# A nanobody against an NlpC/P60 domain: design review

A cysteine, the residue that typically serves as the catalytic nucleophile in this family, marks the site on the target, an NlpC/P60 domain-containing protein.

Target sequence: MKYDDLLNVPFKKFGRDKSGFDCYGVVMECCKRAGTPLKDLYGGIVDLPAESVNDYISGGLNVRQIEEPKIGALIYSIYHGNTHVGYIVERGKVLHATMDKGVKISPLAVMKPIAYYEVINESDTL

Starting nanobody (VHH): QVQLQESGGGLVQAGESLRLSCAASGGTISNYPMGWFRQAPGKEREFVASISASGGFTYAMDFVKGRFTISRDNSKNTLYLQMNSLKPEDTAVYYCAASLYPFMDTGEEFYDYWGQGTQVTVSS

Predicted starting complex, target first:
Amino acid sequence: MKYDDLLNVPFKKFGRDKSGFDCYGVVMECCKRAGTPLKDLYGGIVDLPAESVNDYISGGLNVRQIEEPKIGALIYSIYHGNTHVGYIVERGKVLHATMDKGVKISPLAVMKPIAYYEVINESDTL
Amino acid sequence: QVQLQESGGGLVQAGESLRLSCAASGGTISNYPMGWFRQAPGKEREFVASISASGGFTYAMDFVKGRFTISRDNSKNTLYLQMNSLKPEDTAVYYCAASLYPFMDTGEEFYDYWGQGTQVTVSS
Repeated sequence: MKYDDLLNVPFKKFGRDKSGFDCYGVVMECCKRAGTPLKDLYGGIVDLPAESVNDYISGGLNVRQIEEPKIGALIYSIYHGNTHVGYIVERGKVLHATMDKGVKISPLAVMKPIAYYEVINESDTL
Repeated sequence: QVQLQESGGGLVQAGESLRLSCAASGGTISNYPMGWFRQAPGKEREFVASISASGGFTYAMDFVKGRFTISRDNSKNTLYLQMNSLKPEDTAVYYCAASLYPFMDTGEEFYDYWGQGTQVTVSS
């Protein structure tokens, strides 16, 4: 998917468009552009990674954990004391929103992800 | 709406311990990451420690690491800060905070619910 216009968008808590994104919001935008929309379920999401499949399903989050990184996957990582998500836009490259720099690309290896996820289709609405 | 109320602050001597509590009402906190912040007189509010919604991950700033322990008891809807080996530099108003997202963050603008604060004063 195309992402060049997302770069340098400022960080905005609850931000969901180019006036500002938070870390989840920019990942949602990437997923939307890729044709696999990610649900905006705040308050129903617990720790990523969850300790069981039921935690994901009970929270209504439309992802599944995968073993290996791939283009279009989500990462879950710790970034300067922050738990964080990003979107793999190219091999070894993660697009994510940071509070101090806005939307940027970082090397996957530097992000040190602890888990990877893929977005699954919303079966209840299709 | 979740409302947060801190307790356990007070005046102590350097080297002593305090345990702060943050009771939540108006909702369950088990879905929310939480944190402790502090503000000394004439200074900006600063991040101290945070804990994930499940309690499985914690983070603390280096200036309190090894002395302060953040924990939570979701069955009691309560967040804790155990403060050991207190120093005069730890004198501040301590605030608990909760985020609506599952992600932890050190920035205060990331937190949506705040307590009123509790004073901790450490004398030499």

Every structure and outcome below was computed, and none was checked by experiment. Numbering runs sequentially along each chain, without an antibody scheme. Each mutant was compared with the incumbent, the best design so far, beginning with the starting nanobody, which could not be placed reliably on the target.

## 1. Positions 31, 52 and 102

N to Y at position 31, S to Y at position 52 and P to I at position 102, one mutation in each binding loop (CDR), together ranked worse. Neither design had a dependable pose, so contacts could not explain the loss.

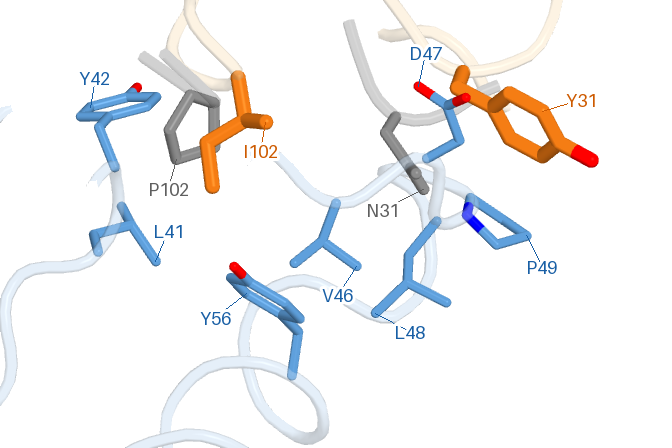
P to I at position 102 and N to Y at position 31, with old side chains gray, new ones orange and target residues, including L41, V46 and D47, blue. Each close-up shows one of several predicted models, with close polar atoms joined by dashes; a bond that most other predictions lack is treated as absent in the text.

## 2. Position 101

Y to H at position 101, in CDR3, underperformed in silico. The ring became smaller and more polar, but its surroundings remained uncertain.

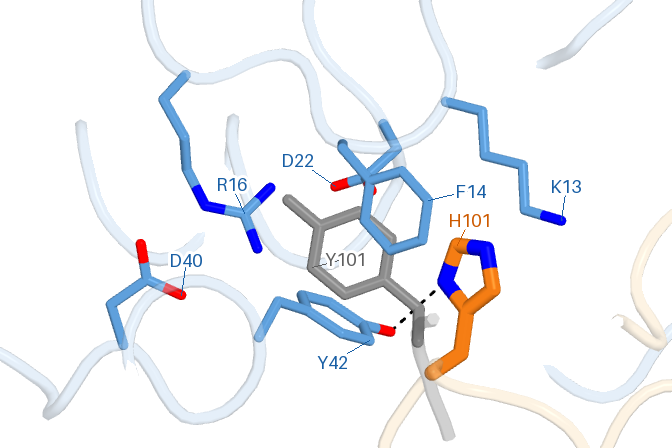
Y to H at position 101, with target K13, F14 and D22.

## 3. Position 54

S to T at position 54, in CDR2, left the ranking about level. It kept the hydroxyl and added a methyl group without settling the pose, and was not retained.

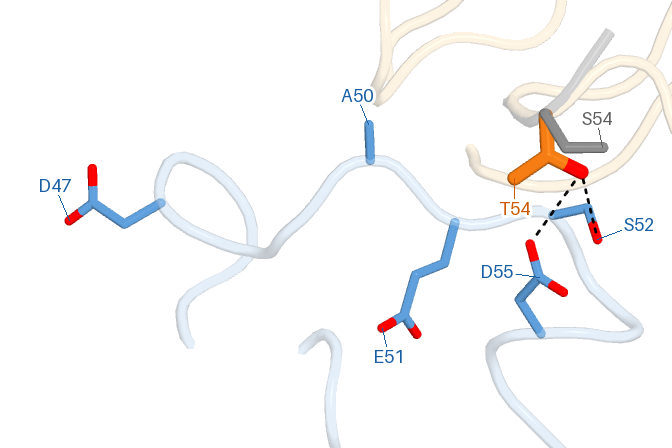
S to T at position 54, with target D47, A50 and E51.

## 4. Positions 101 and 104

Y to F at position 101 with M to P at position 104 was predicted to be harmful. CDR3 lost a hydroxyl and a backbone NH, both potential hydrogen-bond donors, but no trustworthy pose showed whether either mattered.

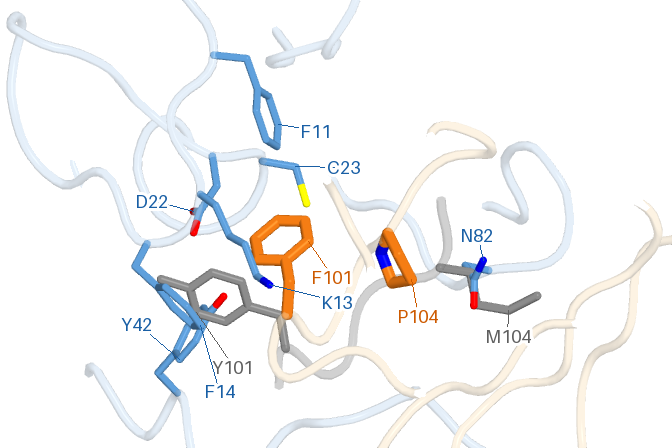
Y to F at position 101 and M to P at position 104, with target F14, D22 and N82 and the old binder overlaid on the new pose.

## 5. Positions 59, 103 and 104

The mutant carrying Y to G at position 59, F to T at position 103 and M to L at position 104 ranked lower. Removing two aromatic rings may have cost useful packing surface, although the binding geometry was still unresolved.

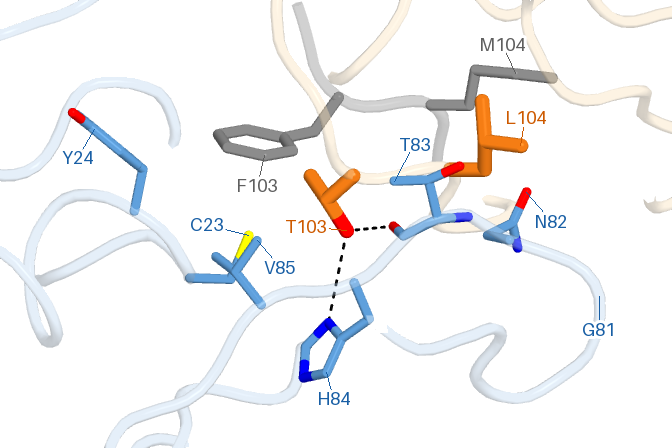
F to T at position 103 and M to L at position 104, with target C23, Y24, T83 and H84.

## 6. Position 53

A to N at position 53 was predicted to be harmless, with no clear gain. Adding an amide to CDR2 left the placement uncertain, and the starting design remained the incumbent.

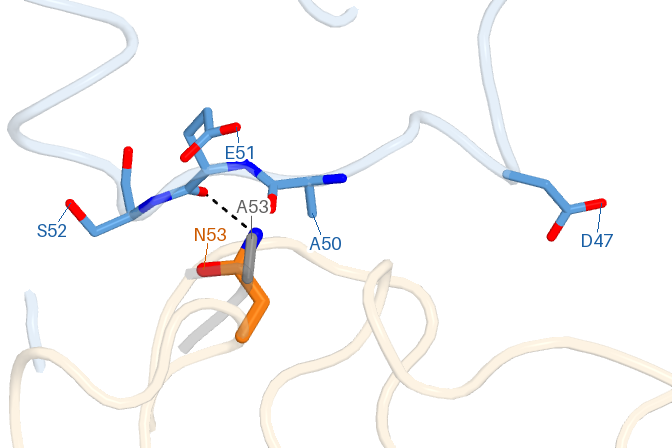
A to N at position 53, with target D47, A50 and E51.

## 7. Positions 56, 59 and 105

With G to R at position 56, Y to F at position 59 and D to Q at position 105, the nanobody was predicted to bind far more tightly. A credible pose emerged. In CDR2, R56 lay against target P49 and A50, and F59 against target G81; in CDR3, Q105 met target N82.

Phenylalanine may suit the exposed backbone of a glycine, and a neutral amide is generally cheaper to bury than a carboxylate. No mutation could be credited alone, and all three passed into the new incumbent.

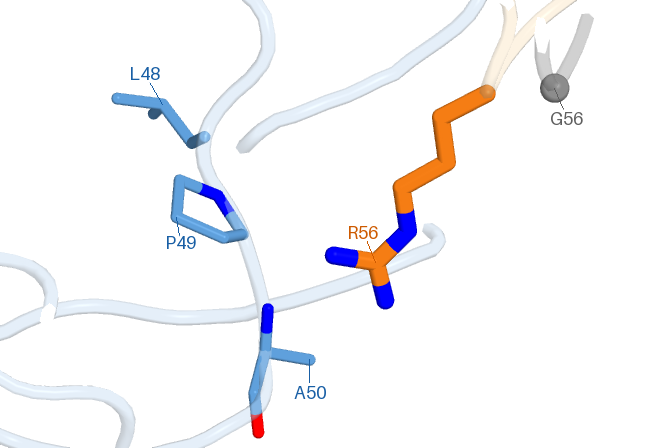
G to R at position 56, with target L48, P49 and A50.

## 8. Positions 56 and 100

R to L at position 56 plus L to E at position 100 outperformed the incumbent in silico, and both were kept. Where R56 had rested on target P49 and A50, L56 only grazed target D47 and A50. In CDR3, E100 brushed target F14 just as the leucine had. These contacts did not account for the gain, but arginine was evidently dispensable.

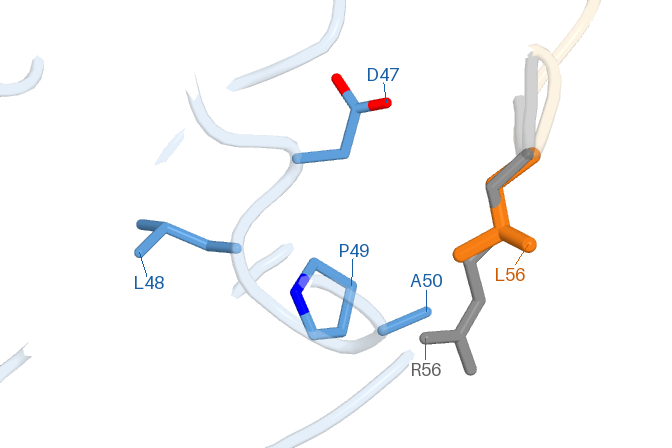
R to L at position 56, with target D47, P49 and A50.

## 9. Position 101

Y to R at position 101 ranked far worse. The tyrosine had nestled against target K13, F14 and D22 and hydrogen-bonded to D22; with arginine, the pose became unreliable. Although arginine can pair with aspartate, this patch seemed to favor a neutral ring that could both pack and present a hydroxyl.

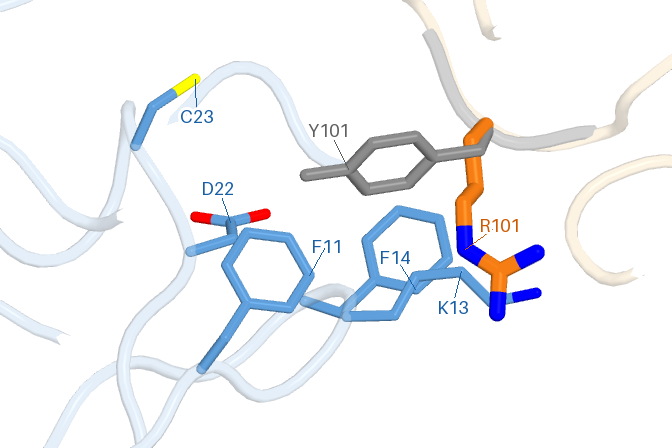
Y to R at position 101, with target K13, F14 and D22 and the mutant overlaid on the earlier pose.

## 10. Positions 50 and 56

Combining S to H at position 50 with L to Y at position 56 gave a mutant predicted to bind much more weakly. Binder S50 had lightly touched target G81, whereas H50 found no consistent partner. Y56 traded leucine's glancing contacts for packing against target P49. The added bulk may have disturbed CDR2, though neither mutation was tested alone.

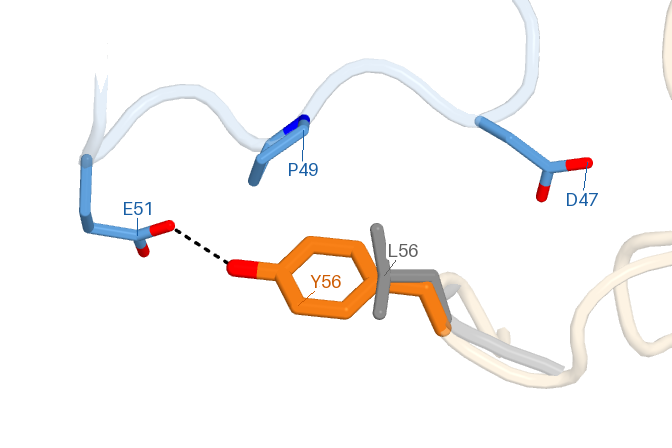
L to Y at position 56, with target D47, P49 and E51 and the old binder overlaid on the new pose.

## 11. Positions 57, 101 and 102

F to L at position 57, Y to D at position 101 and P to Y at position 102 together underperformed badly in silico. Binder F57 had spanned target D47, P49, Y76, I78, T83 and I114, while leucine reached only I78. D101 kept target K13 but lost F14 and D22, hydrogen bond included. Y102 still met target F14 and exchanged I45 for V46. Lost aromatic packing at positions 57 and 101 was a plausible cause, perhaps compounded by an acid near target D22.

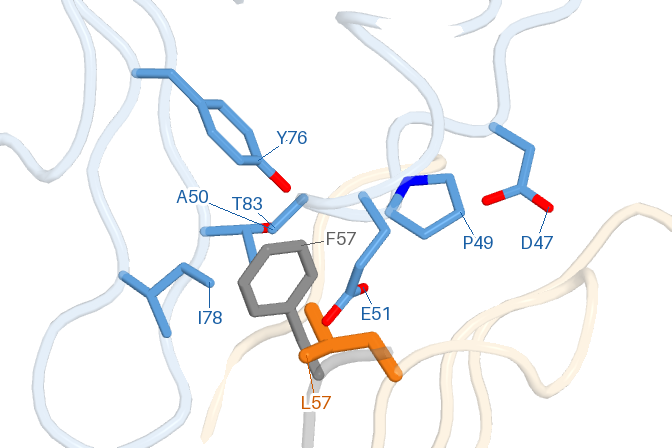
F to L at position 57, with target Y76, I78 and T83.

## 12. Positions 55 and 101

G to Y at position 55 alongside Y to S at position 101 ranked far lower. Binder G55 had skimmed target D47, and the mutant could not be placed with confidence. Serine kept a hydroxyl but probably lacked the reach to replace tyrosine at target F14 and D22. Bulk at position 55 may also have contributed.

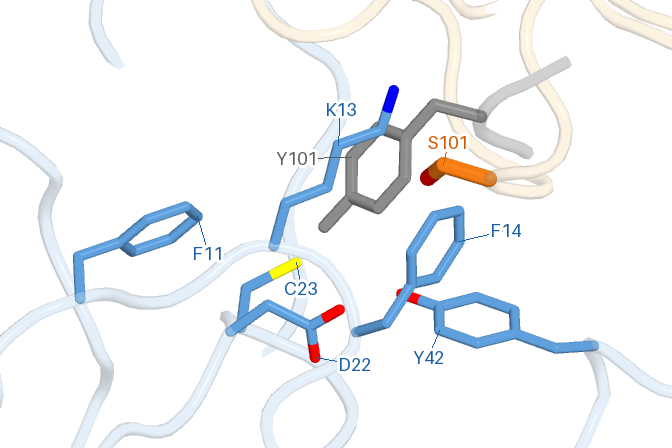
Y to S at position 101, with target K13, F14 and D22.

## 13. Positions 55 and 57

G to N at position 55 and F to W at position 57 ranked about even with the incumbent and were not adopted. N55 stayed in marginal contact with target D47. W57 preserved the packing against target Y76, I78, T83 and I114 and added a hydrogen bond to Y76, but gave up D47 and P49. The patch appeared to accept a larger aromatic, with gains and losses perhaps cancelling.

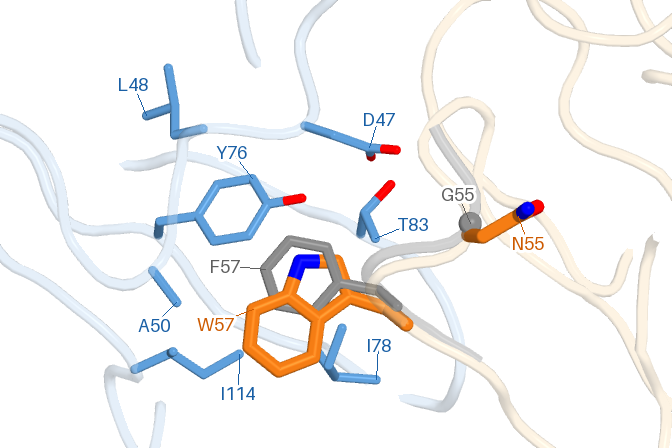
F to W at position 57 and G to N at position 55, with target D47, Y76, I78 and I114.

## 14. Position 101

Y to K at position 101 was predicted to be very harmful. As with arginine, no dependable pose survived. A flexible cation was apparently no substitute for the tyrosine ring against target F14, and target K13 may have repelled it despite the nearby D22.

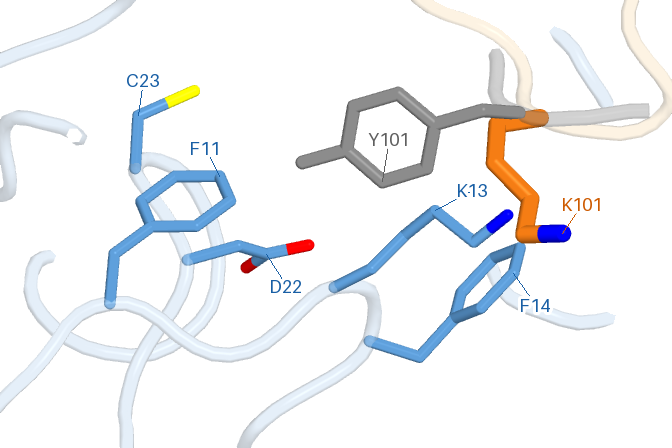
Y to K at position 101, with target K13, F14 and D22 and the mutant overlaid on the earlier pose.

## 15. Positions 32, 52 and 101

Y to M at position 32, S to D at position 52 and Y to R at position 101 ranked much worse, leaving the pose in doubt. Binder Y32 had made no lasting contact, but S52 had hydrogen-bonded to target D47, which an aspartate would probably repel. Arginine at position 101 had already caused a large drop alone, so the effects of the other two remained unknown.

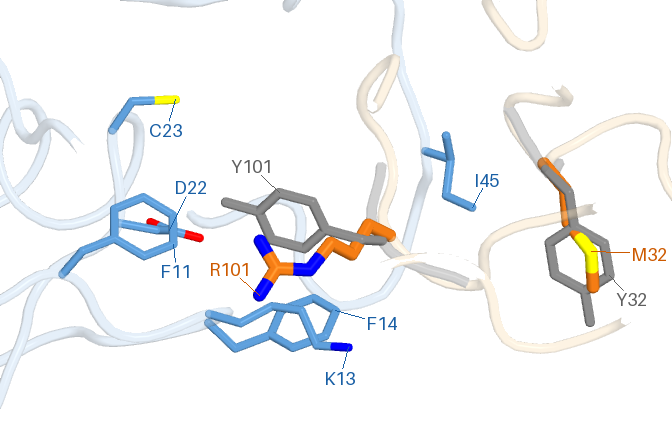
Y to R at position 101 and Y to M at position 32, with target F14, D22 and I45 and the mutant overlaid on the earlier pose.

## 16. Position 33

P to N at position 33, in CDR1, was predicted to be helpful and was carried forward. Proline had lacked a regular target partner, and asparagine only just reached target I45. More changed elsewhere: binder A53 now leaned on I45, while binder P102 gained packing against target G44 and a backbone-to-backbone hydrogen bond with target V46. Releasing proline's constraint may have let the neighboring loops settle closer.

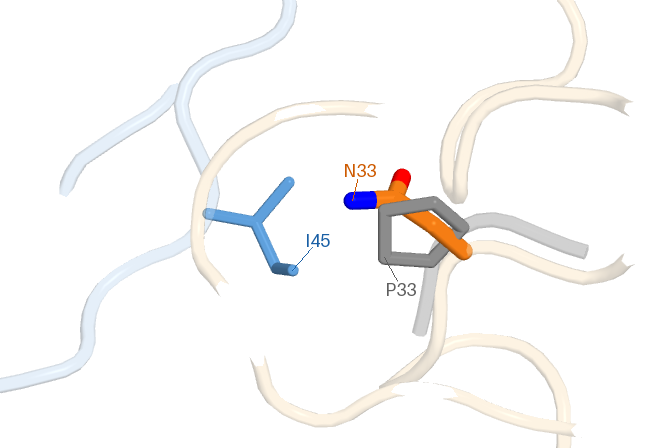
P to N at position 33, with target I45.

## The final design and what the target wants

Mutant 16 was the best overall, ranking far above the start with a confidently predicted interface. It differed from the start by N33, L56, F59, E100 and Q105.

Final sequence: QVQLQESGGGLVQAGESLRLSCAASGGTISNYNMGWFRQAPGKEREFVASISASGLFTFAMDFVKGRFTISRDNSKNTLYLQMNSLKPEDTAVYYCAASEYPFMQTGEEFYDYWGQGTQVTVSS

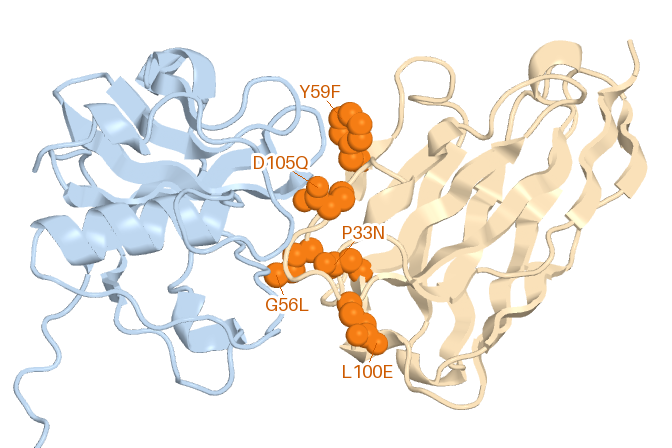
The whole final complex, with the target pale blue, the binder pale orange and side chains that differ from the start as orange spheres.

The predictions favored an interface built around aromatic side chains. The firmest evidence was for binder Y101, with its ring against target K13 and F14 and a hydrogen bond to D22. Position 57 appeared to need a large aromatic, F or W, over target Y76, I78, T83 and I114. Binder F103 sat at the target's cysteine, C23, among Y24, L41, V46, T83, H84 and V85, though it was never mutated alone. Binder F110, never varied, covered target F11, K13 and M99.

Around these rings, the modelled interface used small residues at binder positions 52 to 54 to hydrogen-bond with target D47, while the backbones of binder P102 and M104 paired with target V46 and T83, respectively. Uncharged binder F59, Q105 and T106 lined target G81 and N82. At the edge, the predictions preferred asparagine to proline at position 33, and L56 with E100 as a pair.

Above all, the predictions argued against replacing Y101, even with a cation that might pair with target D22. On the weaker evidence of combined mutations, they also disfavored shrinking F57 or F103, replacing P102, and putting bulky residues at positions 50 and 52.